# Side-chain swaps in a minibinder against a DUF2188 protein

The target was a DUF2188 domain-containing protein from *Saccharomonospora*.

Target sequence: MCTSYSVVFRFSPDSLTWLVSRGPTALSRHCRKRDAVREAARLARASGRAKLTVERVDGSVQCVRHYGRTIPRDGDGRAPADGDSVTV

Starting minibinder sequence: SPPSVDTVASLIEMLIIQYQAALAPPPEYAGEPNVELVPPPNKDPNVLSPIVKRMIRDQLKRLGGSAWEVVDKLREKMPDLKEIIDQIEEIVLN

In silico complex, binder last:
Amino acid sequence: MCTSYSVVFRFSPDSLTWLVSRGPTALSRHCRKRDAVREAARLARASGRAKLTVERVDGSVQCVRHYGRTIPRDGDGRAPADGDSVTV
Amino acid sequence: SPPSVDTVASLIEMLIIQYQAALAPPPEYAGEPNVELVPPPNKDPNVLSPIVKRMIRDQLKRLGGSAWEVVDKLREKMPDLKEIIDQIEEIVLN
């Protein structure tokens, strides 16, 4: 199964912190976003198939990183027949 | 316990700095495979999002009548961010 990790900003009354969570469960808090991202990445890498979502201060998604199996580059041709979506 | 004007000003300053920095992609992710970069919903660095304005309002409420002193300190700390500080002043005016 794919495990979902997140790095979320928390603006508490006396501090700014970055929360590392797995699903709804808070795992750790960090003063620096960089430290939170590093820890969340470590956890995601160890979880096999995982997704890390990093949020901005305002809660919007800044980036998503995927961990685990590399997408196959086989020319097997299972792609959808709708070529119009490629032009966007 | 109520915070000082200096404490609230420093928290809001740090929030604004992190808000503006996050409009650019994180440098450690540039060019990495399996990373999807999502553009910000608002690309104007001088426009505060409603959520950030609410965070600022919550901090200013802690000071009551001293909230104007925070606006004055923010203008001193960040003189090049007039448009952002004007939005914060609007919050004080309500």
């Amino acid at each position: 199964m794919c495990t979902s990790y997140s790095v979320v900003f928390r603006f508490s009354p006396d501090s700014l912190t970055w929360l590392v969570s797995r699903g709804p469960t808070a795992l750790s808090r960090h003063c620096r976003k960089r430290d939170a991202v590093r820890e969340a990445a470590r956890l995601a890498r160890a979880s096999g198939r995982a997704k890390l979502t990093v949020e901005r201060v305002d809660g919007s998604v800044q980036c998503v990183r995927h961990y685990g199996r590399t997408i196959p580059r086989d020319g097997d041709g299972r792609a959808p027949a709708d070529g119009d979506s490629v032009t966007v | 316990s109520p915070p000082s004007v200096d404490t609230v000003a420093s928290l809001i300053e740090m929030l604004i700095i992190q808000y503006q920095a996050a409009l650019a992609p994180p440098p450690e992710y540039a060019g990495e495979p399996n990373v999807e970069l999502v553009p910000p919903p608002n690309k104007d660095p001088n426009v505060l999002s409603p959520i950030v304005k609410r965070m600022i309002r919550d901090q200013l409420k802690r000071l009551g009548g001293s909230a104007w002193e925070v606006v004055d300190k923010l203008r001193e700390k960040m003189p090049d961010l007039k448009e952002i500080i004007d939005q914060i002043e609007e919050i004080v005016l309500n």

All structures and binding outcomes below were predicted computationally, and none was measured.

## 1. Position 22

The first design swapped A to Q at position 22, in the binder's first helix, and computed binding went up. Alanine had rested against target R56 and made backbone hydrogen bonds to target R56 and Q62. Glutamine kept these and added a hydrogen bond to the backbone of target V57, while binder V35 gained contact with target C63. The longer, polar side chain probably helped by reaching a partner unavailable to a methyl group. This design became the parent.

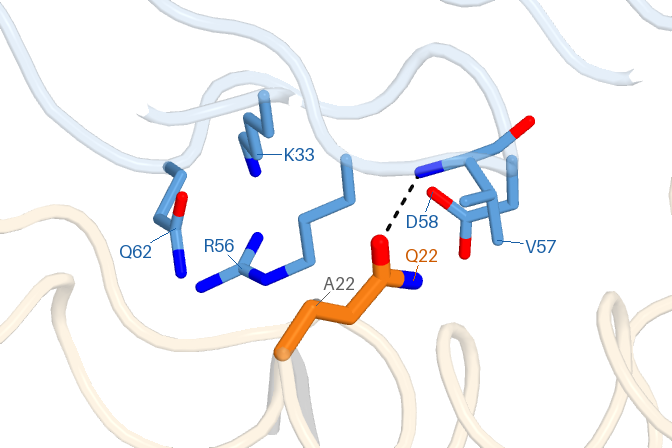
A to Q at position 22, with the old side chain in gray, the new one in orange, and target K33, R56, V57, D58 and Q62 in blue. In every panel, a dashed line is a polar contact in that particular model; a bond that most other predictions lack is treated as absent in the text.

## 2. Positions 11 and 18

Two swaps in the first helix, L to V at position 11 and Q to F at position 18, brought computed binding down. Leucine had spanned target F11, D14, S15 and L16, whereas the shorter valine reached only F11. Phenylalanine traded glutamine's hydrogen bond to target W18 for contact with target F9 and V57. Either loss could have been responsible, and the parent was kept.

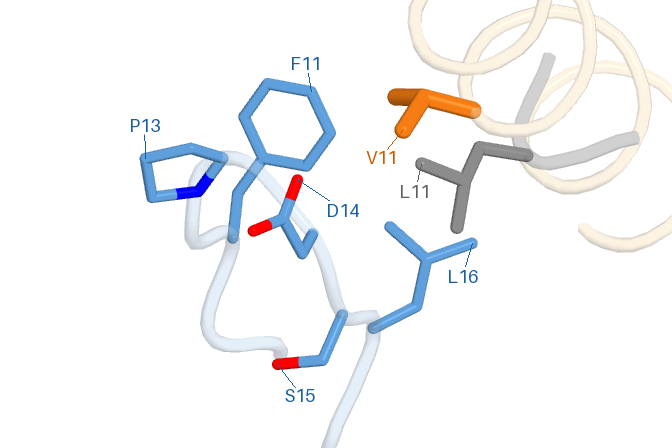
L to V at position 11, beside target F11, D14, S15 and L16.

## 3. Positions 11 and 34

With L to Y at position 11 and N to L at position 34, computed binding went down. Tyrosine touched target F11 and D14 and hydrogen-bonded to the D14 backbone, but lost target S15 and L16. In a binder loop, L34 preserved the backbone bond to target H66 and added contact with target G83. Poorer coverage around position 11 may have outweighed these additions, although the swaps were not separated. Neither was retained.

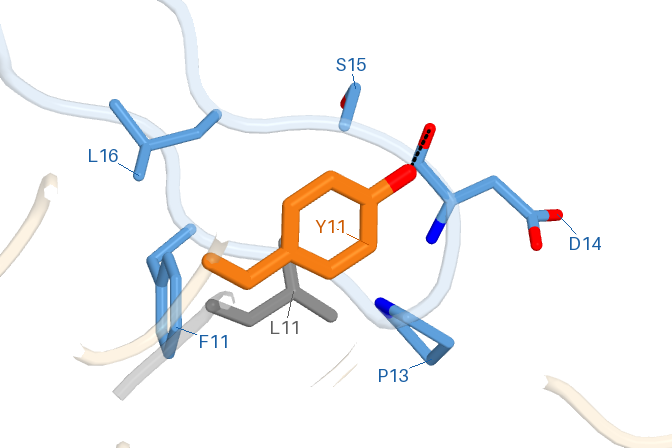
L to Y at position 11, shown with target F11, D14, S15 and L16.

## 4. Positions 11 and 22

This design combined L to I at position 11 with Q to P at position 22. Computed binding went down sharply, and the parent stood. Isoleucine, branched near the backbone like valine, retained only target F11. Proline lost the hydrogen bonds to target R56, V57 and Q62 and merely grazed Q62, which also lost its contact with binder P26. Proline lacks a backbone amide hydrogen and may also have distorted the helix.

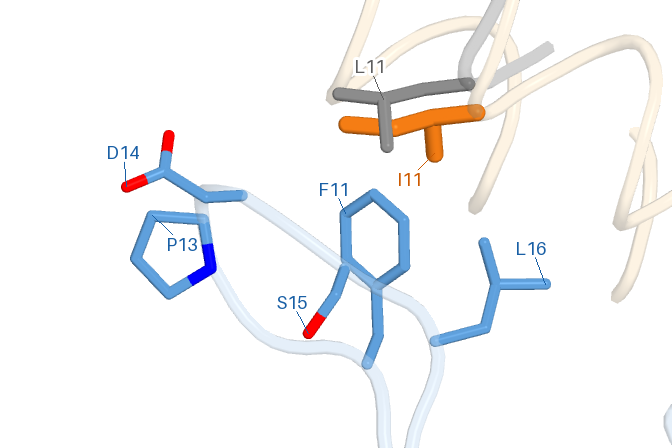
L to I at position 11, near target F11, D14, S15 and L16.

## 5. Position 59

Swapping Q to Y at position 59, in the second helix, left computed binding about the same. Glutamine had touched target F11 and hydrogen-bonded to the backbone of target S12 and P13; tyrosine instead lay against target P13 and L16. Binder Q18 gained target V57, while the losses included the salt bridge from binder R62 to target D14. New packing apparently offset what was lost, and the swap was not carried forward.

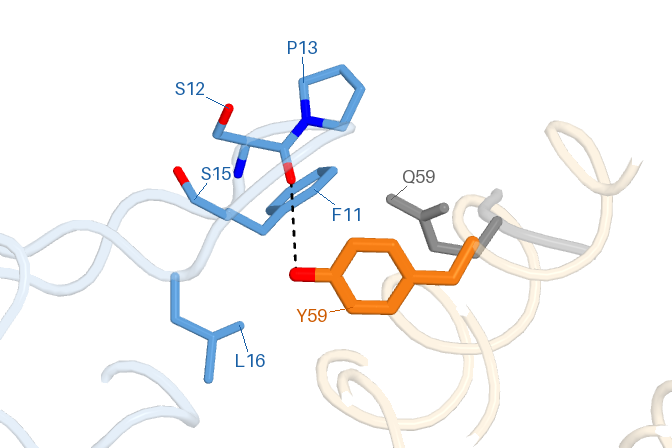
Q to Y at position 59, alongside target F11, S12, P13 and L16.

## 6. Positions 40 and 59

Pairing P to Y at position 40 with Q to W at position 59 sent computed binding far down. In a binder loop, Y40 stayed against target R56 and added a hydrogen bond to target D58. Tryptophan contacted target F11, P13 and L16 and still bonded to the S12 backbone. However, binder positions 59 and 62 both lost their bonds to the target P13 backbone, binder L15 lost target F11, and binder P41 lost target S60. The bulky rings may have displaced their neighbours. Both swaps were dropped.

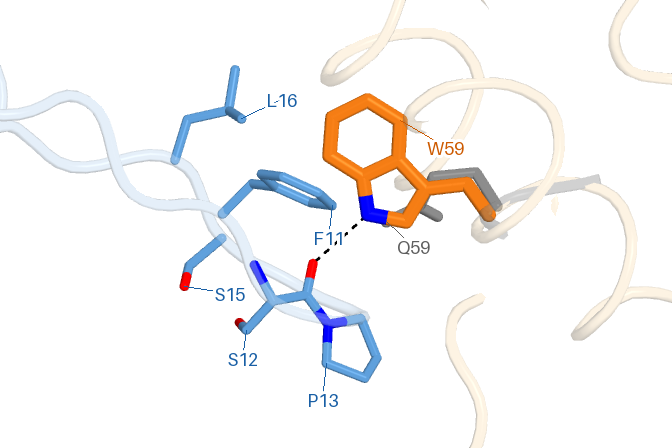
Q to W at position 59, with target F11, S12, P13 and L16.

## 7. Position 36

After a swap of E to Q at position 36, in the binder's strand, computed binding held roughly steady. Both residues paired with target V64 through a backbone hydrogen bond, which plausibly made the charge unimportant. Binder A24 lost its backbone bond to target Q62 without evident cost. The parent was unchanged.

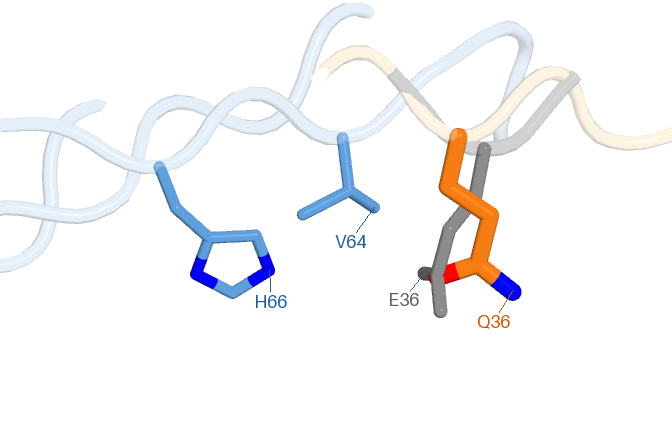
E to Q at position 36, next to target V64 and H66.

## 8. Position 19

The swap of Y to R at position 19, in the first helix, made little difference to computed binding. Arginine leaned on target V57 as tyrosine had, suggesting that its aliphatic stem could substitute for the ring. Tyrosine remained in the parent.

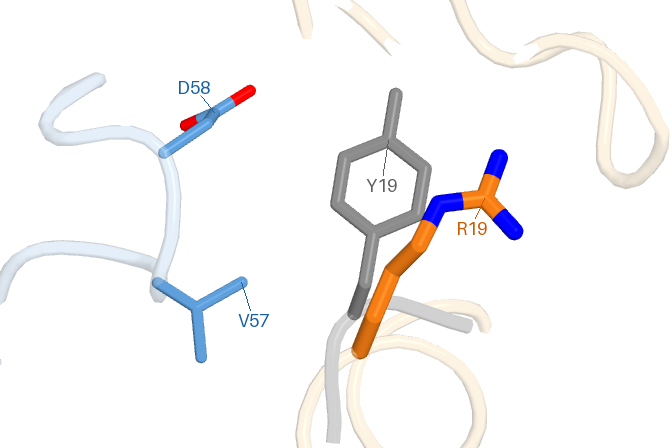
Y to R at position 19, near target V57 and D58.

## 9. Positions 29 and 38

This design carried Y to W at position 29 and V to L at position 38, and computed binding went up. In a binder loop, tyrosine had touched target V37, C63 and R65; tryptophan kept these and extended to target V54 and Q62. On the strand, leucine preserved the backbone bonds to target R56 and Q62 and the contact with V61, but shifted other packing from Q62 to C63. The larger indole may have covered this partly hydrophobic patch better, though neither swap was tested alone. Both entered the new parent.

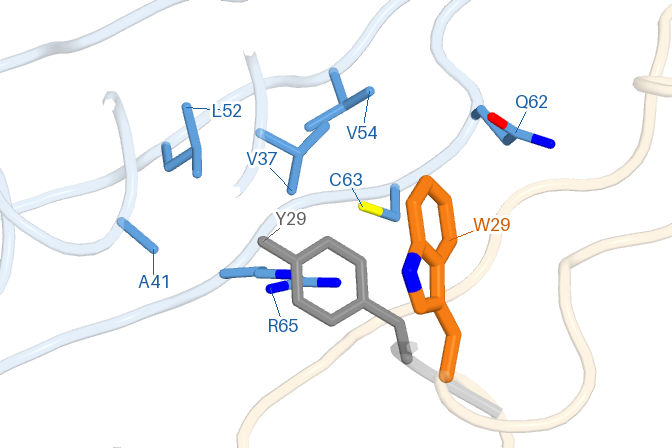
Y to W at position 29, among target V37, V54, Q62, C63 and R65.

## 10. Positions 11 and 40

When L to K at position 11 accompanied P to I at position 40, computed binding went down steeply. Lysine kept target F11 and hydrogen-bonded to the backbone of target S12, P13 and S15, but gave up leucine's broader packing. Isoleucine touched target R56 as proline had. Binder L15 and Y19 lost target V57, and binder Q22 lost its backbone bond to target Q62. Partly burying a charge may have cost more than the new bonds returned. The parent was retained.

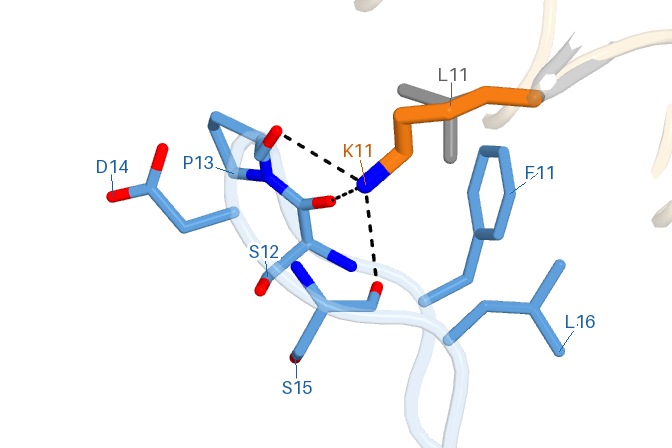
L to K at position 11, with target F11, S12, P13 and S15.

## 11. Positions 35 and 41

Swapping V to Y at position 35 and P to L at position 41 produced a large fall in computed binding. The strand residue at 35 still met target C63 and R65, and the loop residue at 41 still met target S60. Elsewhere, binder L37 gained target Q62, but binder L15 and Y19 lost target V57 and binder W29 lost target R65. The harm therefore seemed indirect, and neither swap was kept.

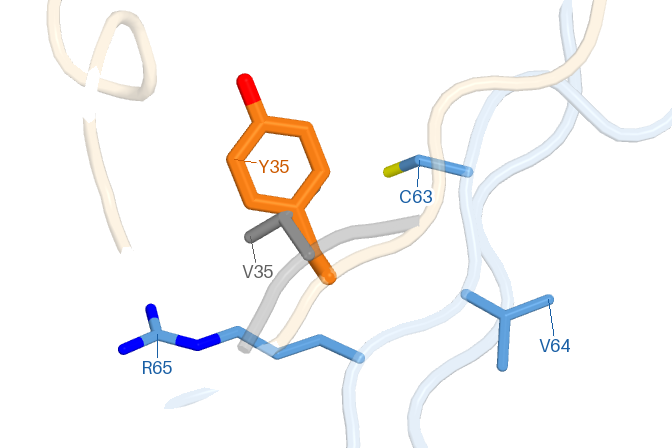
V to Y at position 35, beside target C63, V64 and R65.

## 12. Positions 18 and 36

With Q to W at position 18 and E to M at position 36, computed binding went far down. The new tryptophan lay against target L16 and W18 but lacked glutamine's hydrogen bond to the latter. Methionine maintained backbone pairing with target V64, and binder L38 lost target C63. A large ring may have fitted poorly at 18, but the contacts did not explain the size of the fall. The parent stayed in place.

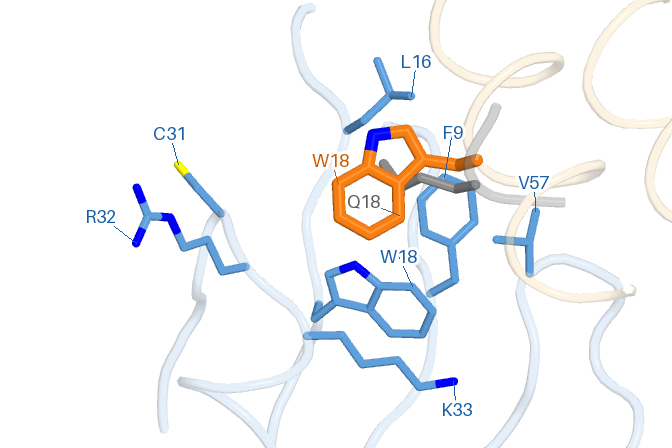
Q to W at position 18, shown with target F9, L16, W18 and K33.

## 13. Positions 32 and 71

The swaps E to D at position 32 and V to I at position 71 left computed binding essentially level. In a binder loop, the shorter acid still formed the salt bridge to target R65. Position 71, in the third helix, made no lasting contact with the target in either form. Neither swap was adopted.

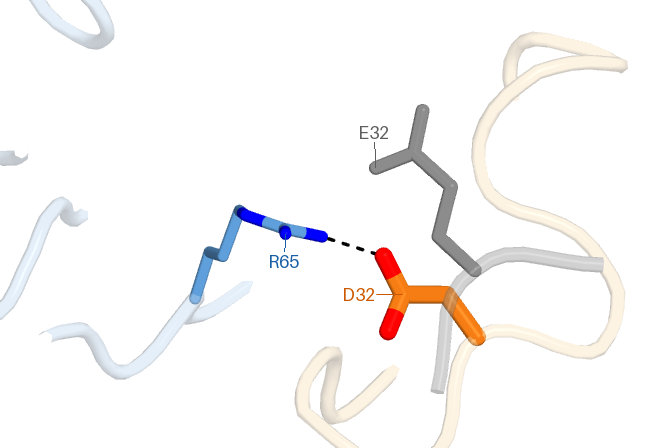
E to D at position 32, beside target R65.

## 14. Position 55

A single swap in the second helix, M to V at position 55, drove computed binding down sharply. Methionine had reached both target F9 and F11, whereas valine touched only F11. A long, flexible hydrophobic side chain appeared necessary to span these aromatic rings, and the parent kept methionine.

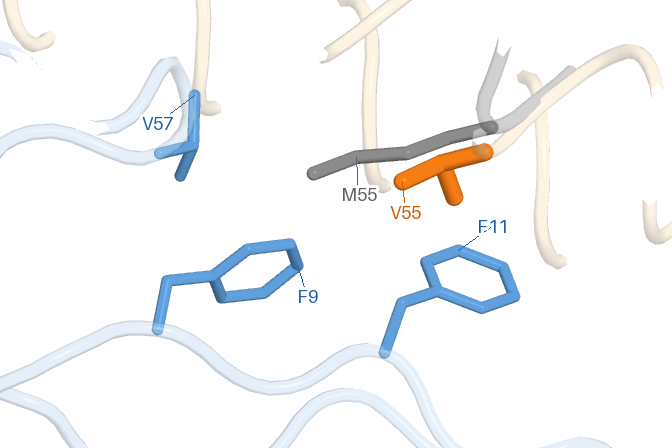
M to V at position 55, with target F9, F11 and V57.

## 15. Position 41

Tested alone, P to L at position 41 lowered computed binding and was not retained. Leucine preserved the contact with target S60, but binder L15 and Y19 again lost target V57. Proline's rigidity may have helped seat the binder. The fall was smaller than in design 11, suggesting that tyrosine at 35 had added a penalty there.

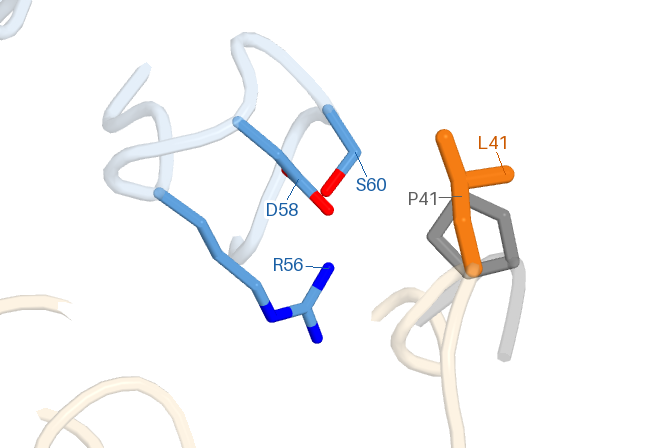
P to L at position 41, near target R56, D58 and S60.

## 16. Positions 39 and 55

This design joined P to L at position 39 with M to Y at position 55. Computed binding went down, leaving the parent as it was. Loop position 39 only brushed target R56 before and after. Tyrosine kept target F11, added L16 and bonded to the S12 backbone, but, like valine, missed target F9. Binder I51 gained target F11 as binder L11 lost it, and binder L15 and Y19 lost target V57. Disturbed hydrophobic packing was a plausible cause, though either swap could have contributed.

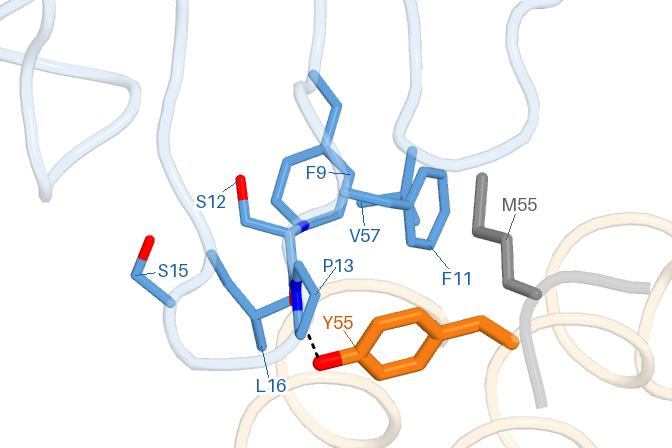
M to Y at position 55, among target F9, F11, S12 and L16.

## 17. Positions 22 and 38

With Q to D at position 22 and L to V at position 38, computed binding went up. In the parent, binder Q22 had touched target W18 and hydrogen-bonded to target K33. Aspartate gave up the W18 contact but formed a salt bridge with K33, keeping the bonds to target R56, V57 and Q62. Valine, the starting residue at 38, moved packing from target C63 back to Q62. Binder Q18 gained target V57 and lost its hydrogen bond to target W18. The charge pairing may have helped, but it was not isolated. Both swaps were kept.

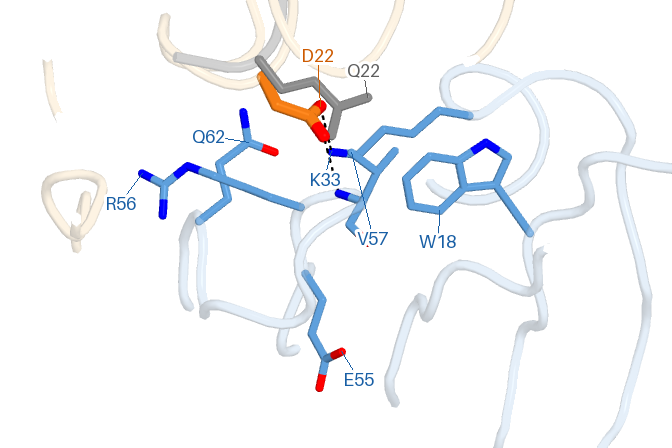
Q to D at position 22, with target W18, K33, R56, V57 and Q62.

## The resulting binder

Design 17 was the best overall, with computed binding far above that of the start. Its net changes were A to D at position 22 and Y to W at position 29.

Final sequence: SPPSVDTVASLIEMLIIQYQADLAPPPEWAGEPNVELVPPPNKDPNVLSPIVKRMIRDQLKRLGGSAWEVVDKLREKMPDLKEIIDQIEEIVLN

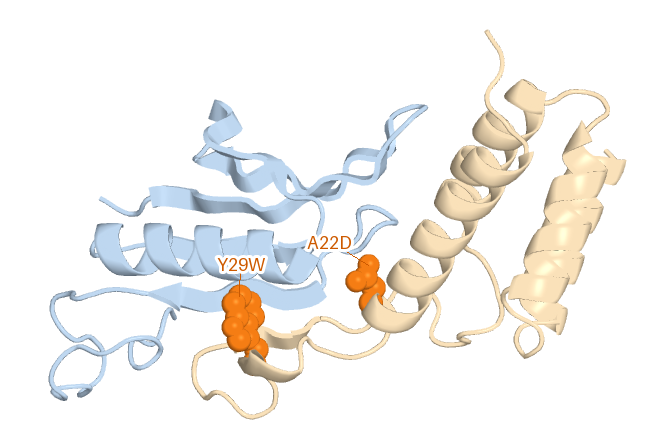
The final complex, with the target in pale blue, the binder in pale orange, and side chains that differ from the start as orange spheres.

## What the predictions favored

Around target F9, F11, L16 and V57, the predictions favored closely fitted hydrophobic side chains, supplied by binder L11, M14, L15 and M55. Every design that replaced binder L11 lost computed binding, although each carried another swap. Methionine at 55 had more direct support, since valine alone was very costly.

Along target Q62 to H66, binder positions 34, 36 and 38 paired through their backbones, and these bonds survived every swap at those positions. The best design added an acid at binder 22 facing target K33, and a broad aromatic ring at binder 29 against target V37, L52, V54, C63 and R65. Binder R19, D32, Q36 and Y59 were tolerated without gain.

The predictions argued against valine at binder 55, leucine in place of binder P41 and, alongside that leucine, tyrosine at 35. On the weaker evidence of paired swaps, they also disfavored proline at 22, lysine at 11, aromatic rings at 18 or 55, and large rings at 40 and 59 together. Extra hydrogen bonds often failed to raise computed binding when existing hydrophobic contacts were lost with them.